Mutating a nanobody against a bacterial tetratricopeptide repeat protein

Target sequence: MSTETHTNASEEPVQASVSLGVADLLKEGDGLAREKKWSEALERYRAAVAFEPANAHIHFLIGSCHFKLNEGPQAREALFRAVSLDPANEKIRTWIYRITGMYPGGQVPEA

Starting nanobody sequence: EVQLVESGGGVVQPGGSLRLSCVASRITSSIEYMAWYRQTPGNQRDWLATILGGGLKFYADSVKGRFTVSRDNAKNTVYLQMNSLRPEDTALYYCRDLLNGYWGQGTLVTVSS

The two are predicted to dock like this:
């Protein structure tokens, strides 16, 4: 039940879906992102991160969606969460440079 | 050349407190996006706490409620206040400039009964 407790609640983002697995949520989100449906992809990634809040990759995907939606502050927050959790990941740092313009030096690994 | 310097480590009894400092070079580092980590021998560095611009803070579950990260812009310094210390908190503690990727050289905390 609980349309009020399940709908719009941060822990129960999708009322029509019965899939609760992180892998399934990521697969759905990735498919939506390939179709450039960034808001819908973000809903799936947020549901996934509720199950694995320390998963750097999911925070990275959330940040990428926010960036595509032109939501700079939210993108920045998610990417810094990702890089905190996976500090050796140069891809995350490259994305931080792209959205902040603050990467020191001229060298971007994926440039 | 040294961009970040941690200090404040030492020997403390269980239940005690320590405050660690991370002083950043104003030339090469900003304290806008900073994090604390710790490392025991033979293990990778574990993330503890992050502080972002605007003051938003995140903590690992293992330290939430016991550790507090903070920033003093006037001193270009980030702090880690560690309370209710336990023997398993014994480690080398590092700060990191998340934007530039710099690590400090670490400060040792020993919690011994």
């Amino acid at each position: 039940m609980s349309t009020e407790t399940h709908t719009n609640a941060s822990e129960e983002p999708v009322q029509a879906s019965v899939s609760l697995g992180v892998a399934d949520l990521l697969k759905e989100g990735d498919g939506l992102a390939r179709e450039k449906k960034w808001s819908e992809a973000l809903e799936r990634y947020r549901a996934a991160v509720a199950f694995e809040p320390a998963n750097a990759h999911i925070h990275f995907l959330i940040g990428s969606c926010h960036f595509k939606l032109n939501e700079g502050p939210q993108a920045r927050e998610a990417l810094f969460r990702a890089v905190s959790l996976d500090p050796a990941n140069e891809k995350i740092r490259t994305w931080i440079y792209r959205i902040t313009g603050m990467y020191p030096g001229g060298q971007v690994p994926e440039a | 050349e040294v961009q970040l310097v941690e200090s404040g480590g030492g020997v403390v009894q269980p239940g005690g407190s320590l405050r660690l400092s991370c002083v950043a070079s104003r030339i090469t580092s900003s304290i806008e996006y900073m994090a604390w980590y710790r490392q025991t021998p033979g293990n990778q560095r574990d993330w503890l706490a992050t502080i972002l611009g605007g003051g938003l803070k995140f903590y690992a579950d293992s330290v939430k409620g016991r550790f507090t990260v903070s920033r003093d812009n006037a001193k270009n310094t980030v702090y880690l206040q560690m309370n209710s210390l336990r023997p398993e908190d014994t480690a080398l503690y590092y700060c990191r400039d998340l934007l530039n990727g710099y690590w400090g050289q670490g400060t040792l905390v020993t919690v011994s009964s």

The site combines helical target residues, including E77, F80, R81, V83, S84, L85 and R93, with loop residues such as P87 and M102 to G106. The nanobody meets it with all three CDR loops and with framework residues Y37, W47 and W103. Numbering runs sequentially along each chain and follows no antibody scheme.

Every structure and binding effect here is computed, not measured. Each variant is built on the running best, initially the starting nanobody, and its mutations are kept only where stated.

1. In CDR2, the binder's T50 hydrogen-bonds to the target's S84. Imagine a variant that differs only by T50->E: how would its affinity compare? Prediction: Much lower. No reliable binding pose emerges. A longer, charged side chain probably fits poorly where a small hydroxyl-bearing one meets the helix.

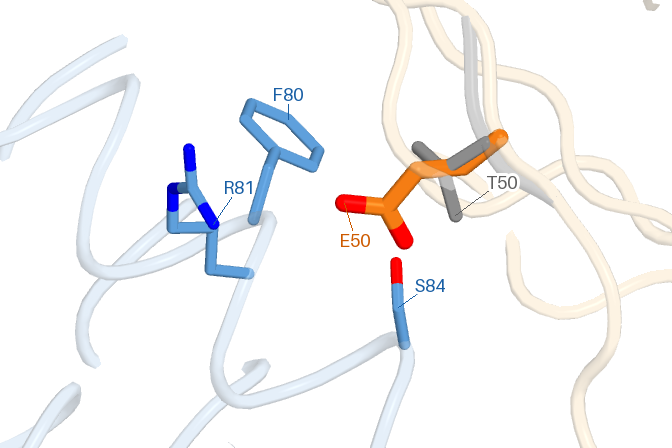
T50->E overlaid on the earlier pose near F80, R81 and S84, with the old side chain gray, the new one orange and target residues blue. Only one of the repeated predictions is pictured each time, with dashes for its possible hydrogen bonds; the text follows the consensus of the predictions, so the two can differ.

2. The binder's L56, also in CDR2, rests against the target's E77. Does L56->V strengthen the hold? Prediction: Yes, binding is expected to strengthen. The shorter valine only grazes E77. Leucine may gain little from lying against a charged residue, though the contacts do not really explain the improvement. This variant becomes the running best.

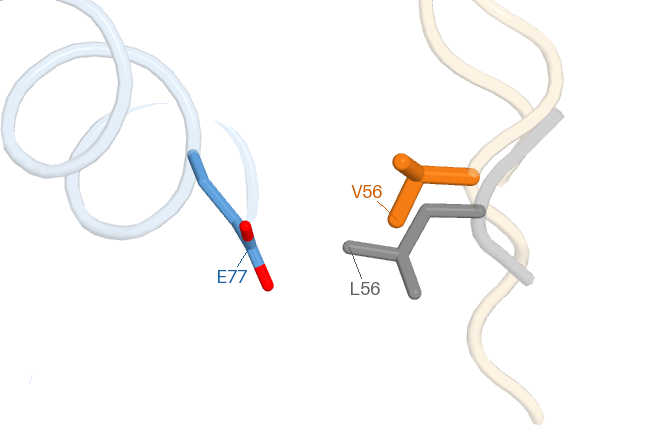
L56->V beside the target's E77.

3. G53, in the binder's CDR2, has no lasting contact with the target. Would G53->I compromise binding? Prediction: Yes, severely. The isoleucine brushes the target's R81 and S84, the pose shifts, and the binder's Y37 and R96 lose their contacts with the target's P87. In this setting, the added bulk seems to favor a poorer placement.

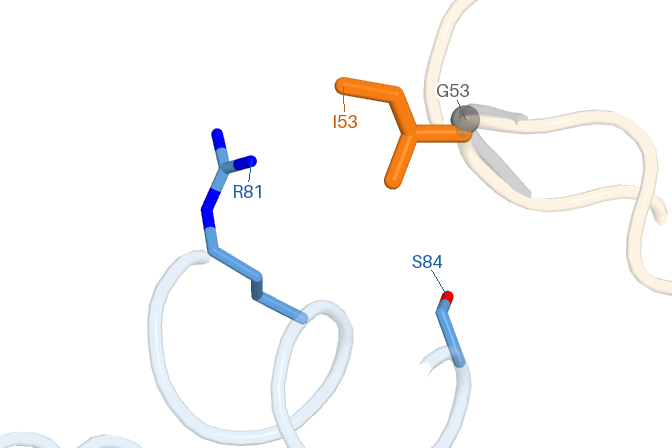
G53->I near the target's R81 and S84, with the old binder overlaid on the new pose.

4. The binder's Y33, in CDR1, lies against the target's F80 and M102, while its F58, in CDR2, lies against E77 and R81. Is a colleague right that Y33->R with F58->L binds more poorly? Prediction: Yes, far more poorly in the model. The complex has no convincing pose. Two aromatic rings go at once and a charge arrives beside nonpolar residues, so either mutation could be responsible.

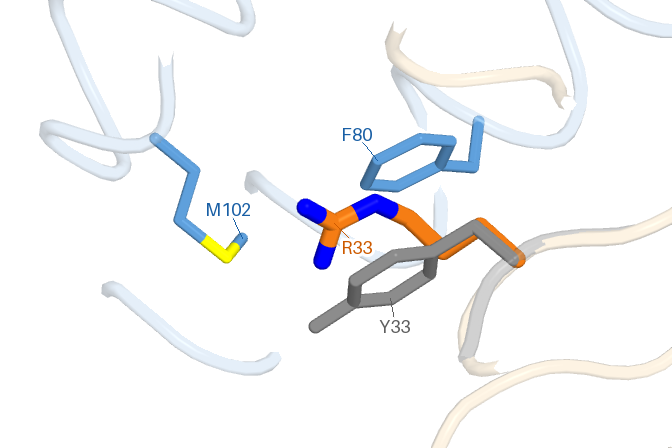
Y33->R overlaid on the earlier pose beside the target's F80 and M102.

5. In CDR3, the binder's L98 nestles against the target's F80 and V83. How would affinity compare with L98->F as the only change? Prediction: It would be much lower. Phenylalanine keeps both neighbors, reaches S84 and forms a backbone-to-backbone hydrogen bond with the target's G105. But the pose moves, and the binder's Y37 and R96 lose their packing and hydrogen bond, respectively, at the target's P87. The ring is probably too large for the original fit, despite its extra contacts.

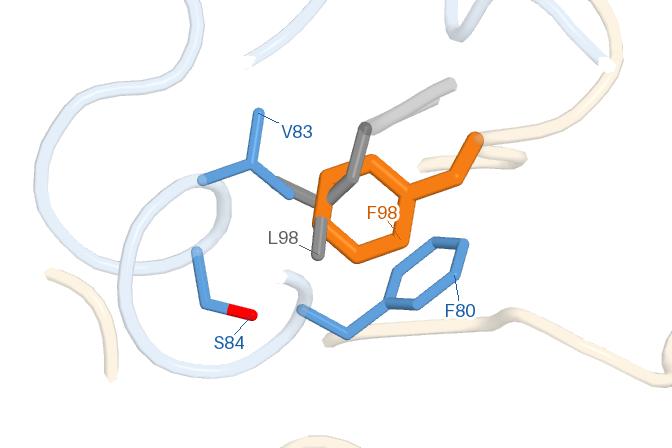
L98->F with the target's F80, V83 and S84.

6. The binder's Y33 covers the target's F80 and M102, and its G55, in CDR2, makes no regular contact. Does Y33->F together with G55->D strengthen binding? Prediction: No, computed binding is far weaker. No dependable pose is found. The tyrosine hydroxyl may matter, or aspartate may strain a loop that needs glycine's flexibility; this pair cannot distinguish the two.

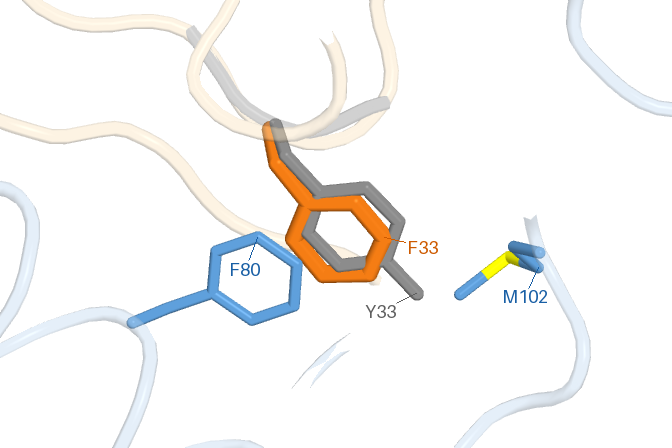
Y33->F overlaid on the earlier pose next to the target's F80 and M102.

7. The binder's L52, in CDR2, touches the target's E77 and F80. Would L52->P be likely to compromise the hold? Prediction: Yes, and badly. The model cannot place the binder with confidence. Proline restricts the backbone and lacks leucine's reach, so it may both distort CDR2 and leave F80 less covered.

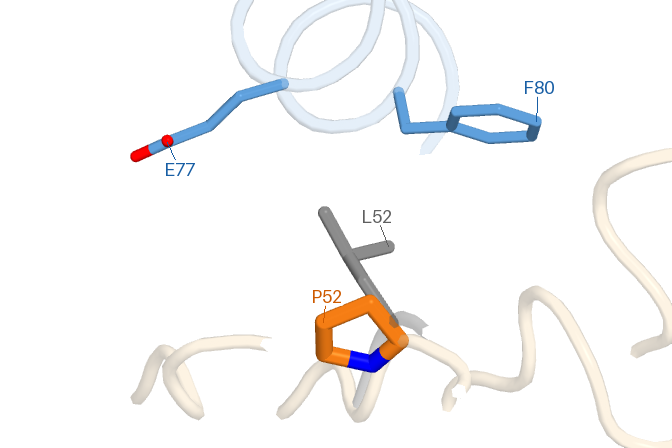
L52->P overlaid on the earlier pose by the target's E77 and F80.

8. The binder's F58 sits against the target's E77 and R81. Is it true, as a colleague thinks, that F58->E binds more poorly? Prediction: Yes, by a wide predicted margin. No trustworthy pose results. Glutamate could in principle pair with R81, but it also approaches the negative E77 and gives up the flat ring that lies against these side chains.

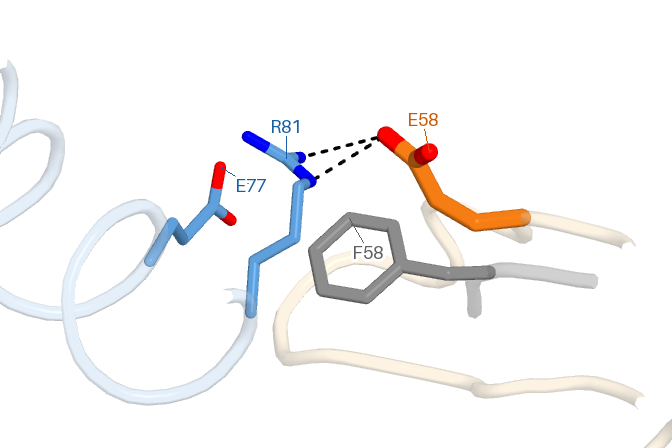
F58->E beside the target's E77 and R81.

9. Imagine instead F58->K, replacing the same ring beside the target's E77 and R81. How would affinity compare? Prediction: Much lower. The pose is again uncertain. Since neither charge is tolerated, this position probably depends on nonpolar packing more than on any salt bridge it might offer.

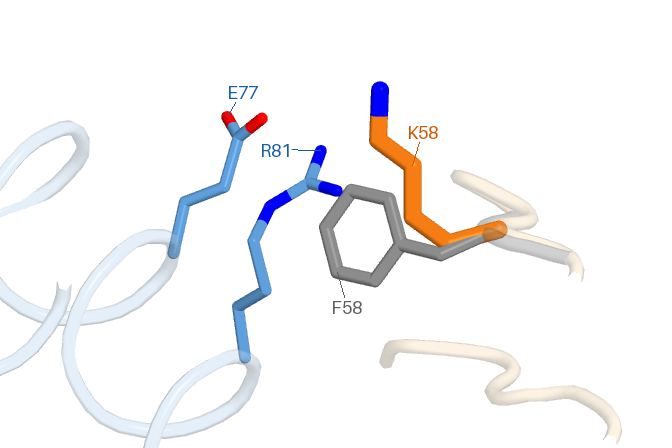
F58->K overlaid on the earlier pose near the target's E77 and R81.

10. The binder's I27, in CDR1, has no stable target contact, whereas its L98 meets the target's F80 and V83. Does I27->Y with L98->Q tighten the hold? Prediction: No, the modelled hold is far weaker. No credible pose appears. A polar amide is a plausible misfit against this hydrophobic patch, but an effect of Y27 on CDR1 cannot be excluded.

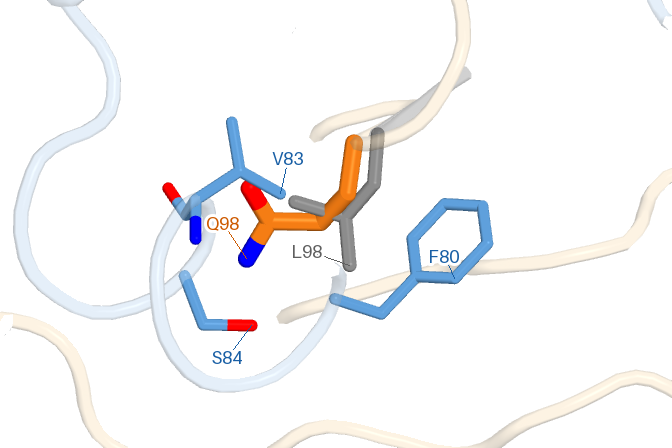
L98->Q overlaid on the earlier pose with the target's F80, V83 and S84.

11. In CDR3, the binder's R96 leans on the target's P87 and hydrogen-bonds to its backbone, while sitting near the target's R93, another positive charge. Would R96->V compromise binding? Prediction: Unlikely; the hold probably stays about the same. Valine makes no lasting contact, but the backbones of the binder's L98 and L99 gain hydrogen bonds to R93. Relief from repulsion may offset the loss at P87. The running best keeps R96.

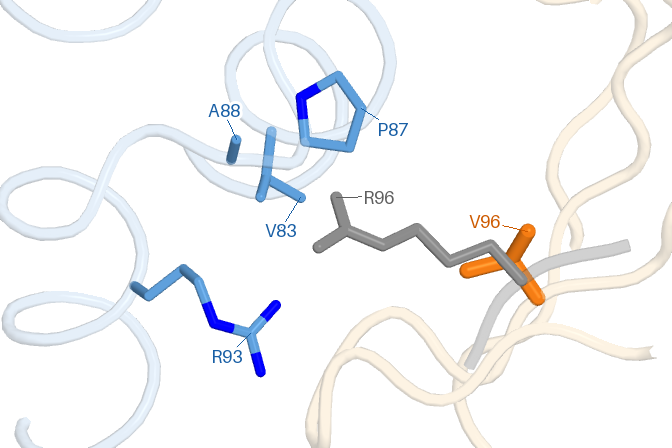
R96->V among the target's V83, P87, A88 and R93.

12. Take the binder's R96 again, touching the target's P87 and close to its R93. Is a colleague right that R96->M binds more poorly? Prediction: No, it is predicted to bind more strongly. Methionine stays against P87, and the binder's L98 and L99 again gain backbone hydrogen bonds to R93. Like valine it removes the charge, but it is long enough to keep the packing, which probably explains the difference. This variant becomes the running best.

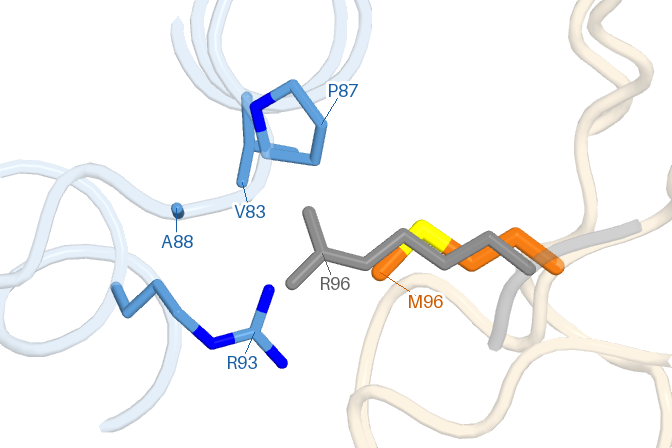
R96->M among the target's V83, P87, A88 and R93.

13. The binder's G53 makes no regular contact, while its L99, in CDR3, touches the target's M102 and hydrogen-bonds through its backbone to R93. How would affinity compare with both G53->I and L99->I? Prediction: It would be higher. I99 keeps the hydrogen bond and fits against the target's F80, M102 and Y103, while I53 has no lasting contact. The binder's Y33 gains packing on the target's T100 and M102, and its F58 on F80, though its L98 leaves V83 and its W103 leaves P87. The contacts point toward I99, especially as G53->I alone fared badly on an earlier design, but its effect is not isolated. Both mutations enter the running best.

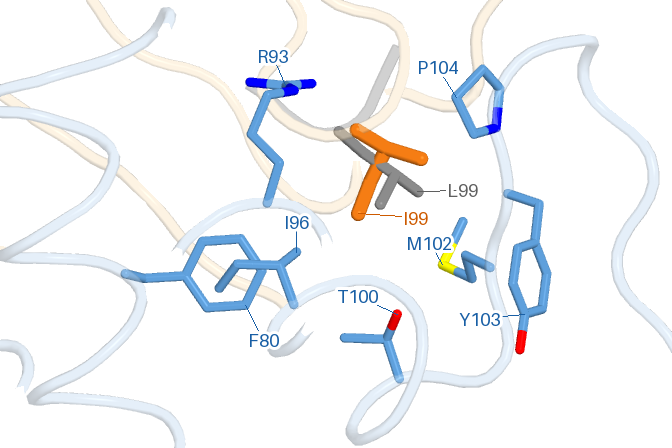
L99->I with the target's F80, R93, M102 and Y103.

14. The binder's N100, in CDR3, now hydrogen-bonds to the backbone of the target's G105. Does N100->Y strengthen binding? Prediction: No, binding is expected to weaken. Tyrosine lies against the target's M102 instead. The target's T100 trades contact with the binder's Y33 for contact with I99, and the binder's W103 regains P87. The new packing apparently does not repay the lost hydrogen bond.

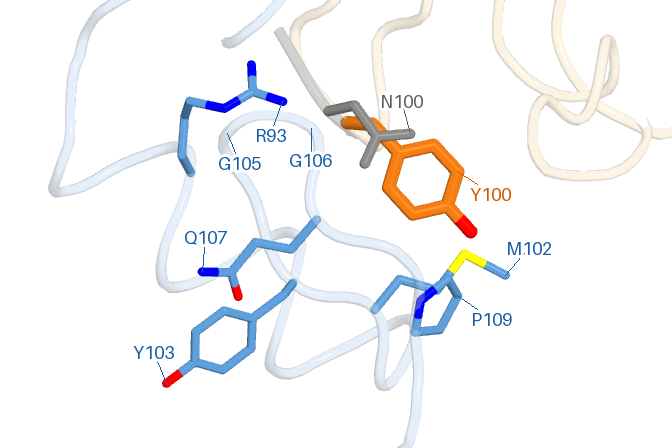
N100->Y near the target's M102, Y103 and G105.

15. The binder's S30, in CDR1, just reaches the target's M102, while its I99 contacts F80, M102, Y103 and R93. Would S30->I with I99->L compromise the hold? Prediction: Yes, very substantially. I30 skims the target's G105, G106 and Q107, and L99 switches to the target's Y97, with packing and a backbone hydrogen bond. New contacts form elsewhere, but the binder's N100 loses its bond to G105. CDR3 seems less well seated, although either mutation could contribute.

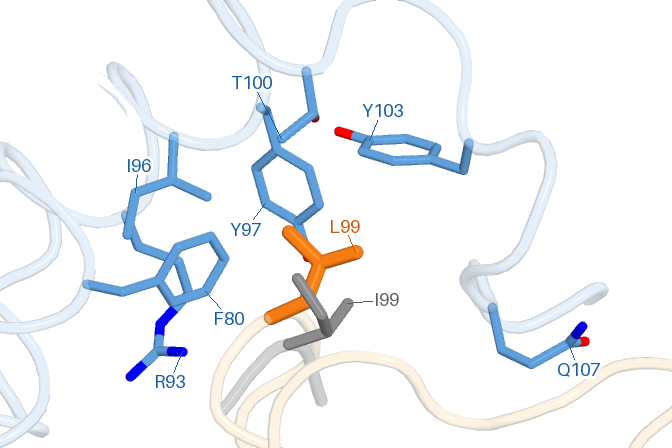
I99->L with the target's F80, R93, Y97 and Y103.

16. The binder's E32, in CDR1, grazes the target's M102, and its I99 contacts F80, M102, Y103 and R93. Is a colleague right that E32->Y with I99->L binds more poorly? Prediction: Yes, computed binding is weaker. Y32 finds no stable contact, L99 again turns to the target's Y97, and the pose shifts. The binder's Y33 leaves the target's T100 and M102 for R76, and its N100 loses G105. Similar rearrangements in both I99->L variants suggest that isoleucine's branching helps seat CDR3, though neither tests it alone.

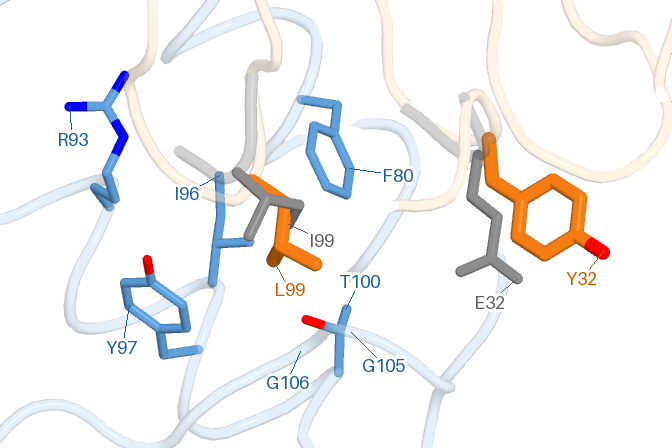
I99->L and E32->Y with the target's F80, R93, Y97 and G105.

17. The binder's T50 still hydrogen-bonds to the target's S84. Imagine T50->Y as the only change: how would affinity compare? Prediction: Far lower. The binder adopts a different pose, with tyrosine against the target's F80 and P104. Together with the glutamate result, this suggests that there is room only for a small side chain opposite S84.

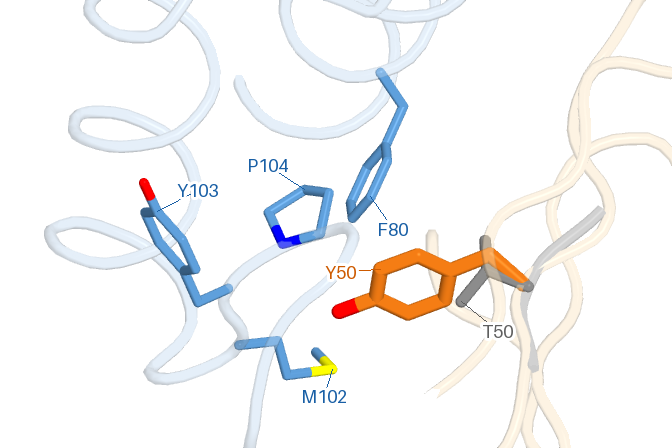
T50->Y near the target's F80 and P104, with the old binder overlaid on the new pose.

18. The binder's F58 now rests on the target's E77, F80 and R81. Does F58->W strengthen the hold? Prediction: No, the modelled hold is much weaker. The pose shifts and tryptophan meets the target's V83 and P104 instead. The binder's Y33 loses the target's T100 and M102, and its N100 loses G105. Being aromatic is apparently not enough; the ring's size seems to matter too.

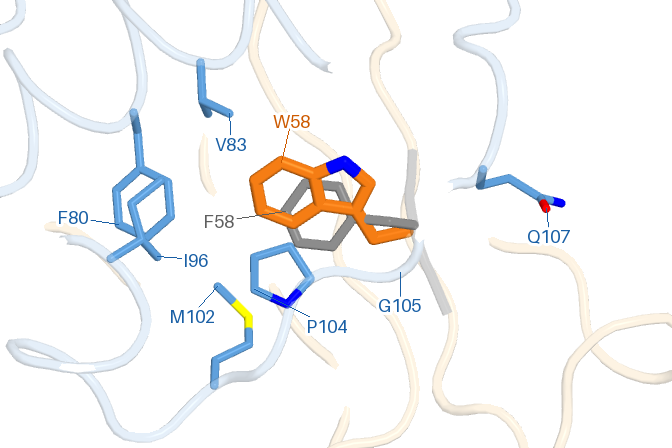
F58->W near the target's F80, V83 and P104, with the old binder overlaid on the new pose.

The best design overall is variant 13, carrying G53->I, L56->V, R96->M and L99->I. It is predicted to bind far better than the starting nanobody, with a confidently modelled interface.

Final sequence: EVQLVESGGGVVQPGGSLRLSCVASRITSSIEYMAWYRQTPGNQRDWLATILIGGVKFYADSVKGRFTVSRDNAKNTVYLQMNSLRPEDTALYYCMDLINGYWGQGTLVTVSS

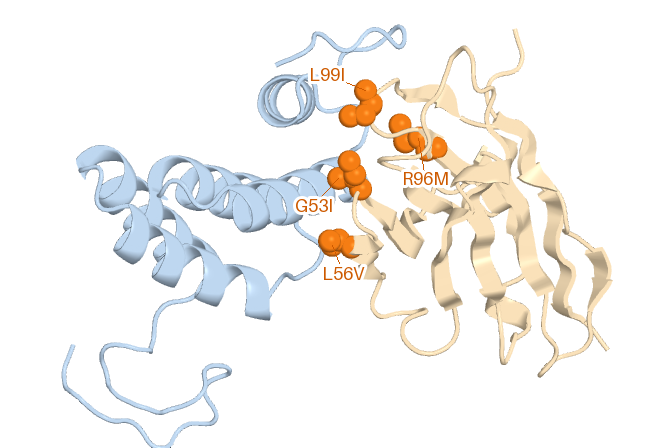
The final complex, with the target pale blue, the binder pale orange and side chains that differ from the start shown as orange spheres.

What does this target want from a binder? The predictions favor closely fitted nonpolar side chains around the target's F80, supplied by the binder's Y33, L52, F58, L98 and I99, with Y33 and I99 also covering M102. At the target's S84 they favor the small, hydrogen-bonding T50, flanked by framework residues Y37 and W47. At binder position 96 they favor a long, uncharged side chain that reaches the target's P87 and lets the CDR3 backbone bond to R93. They also favor keeping the binder's N100 for its hydrogen bond to the target's G105, and valine over leucine at binder position 56.

The predictions disfavor bulk at binder position 50, proline at 52, either charge or a larger ring at 58, phenylalanine at 98 and tyrosine at 100. Isoleucine at 53 is tolerated only in the later design, alongside M96 and I99. Added contacts tend not to help when they move the binder out of its pose.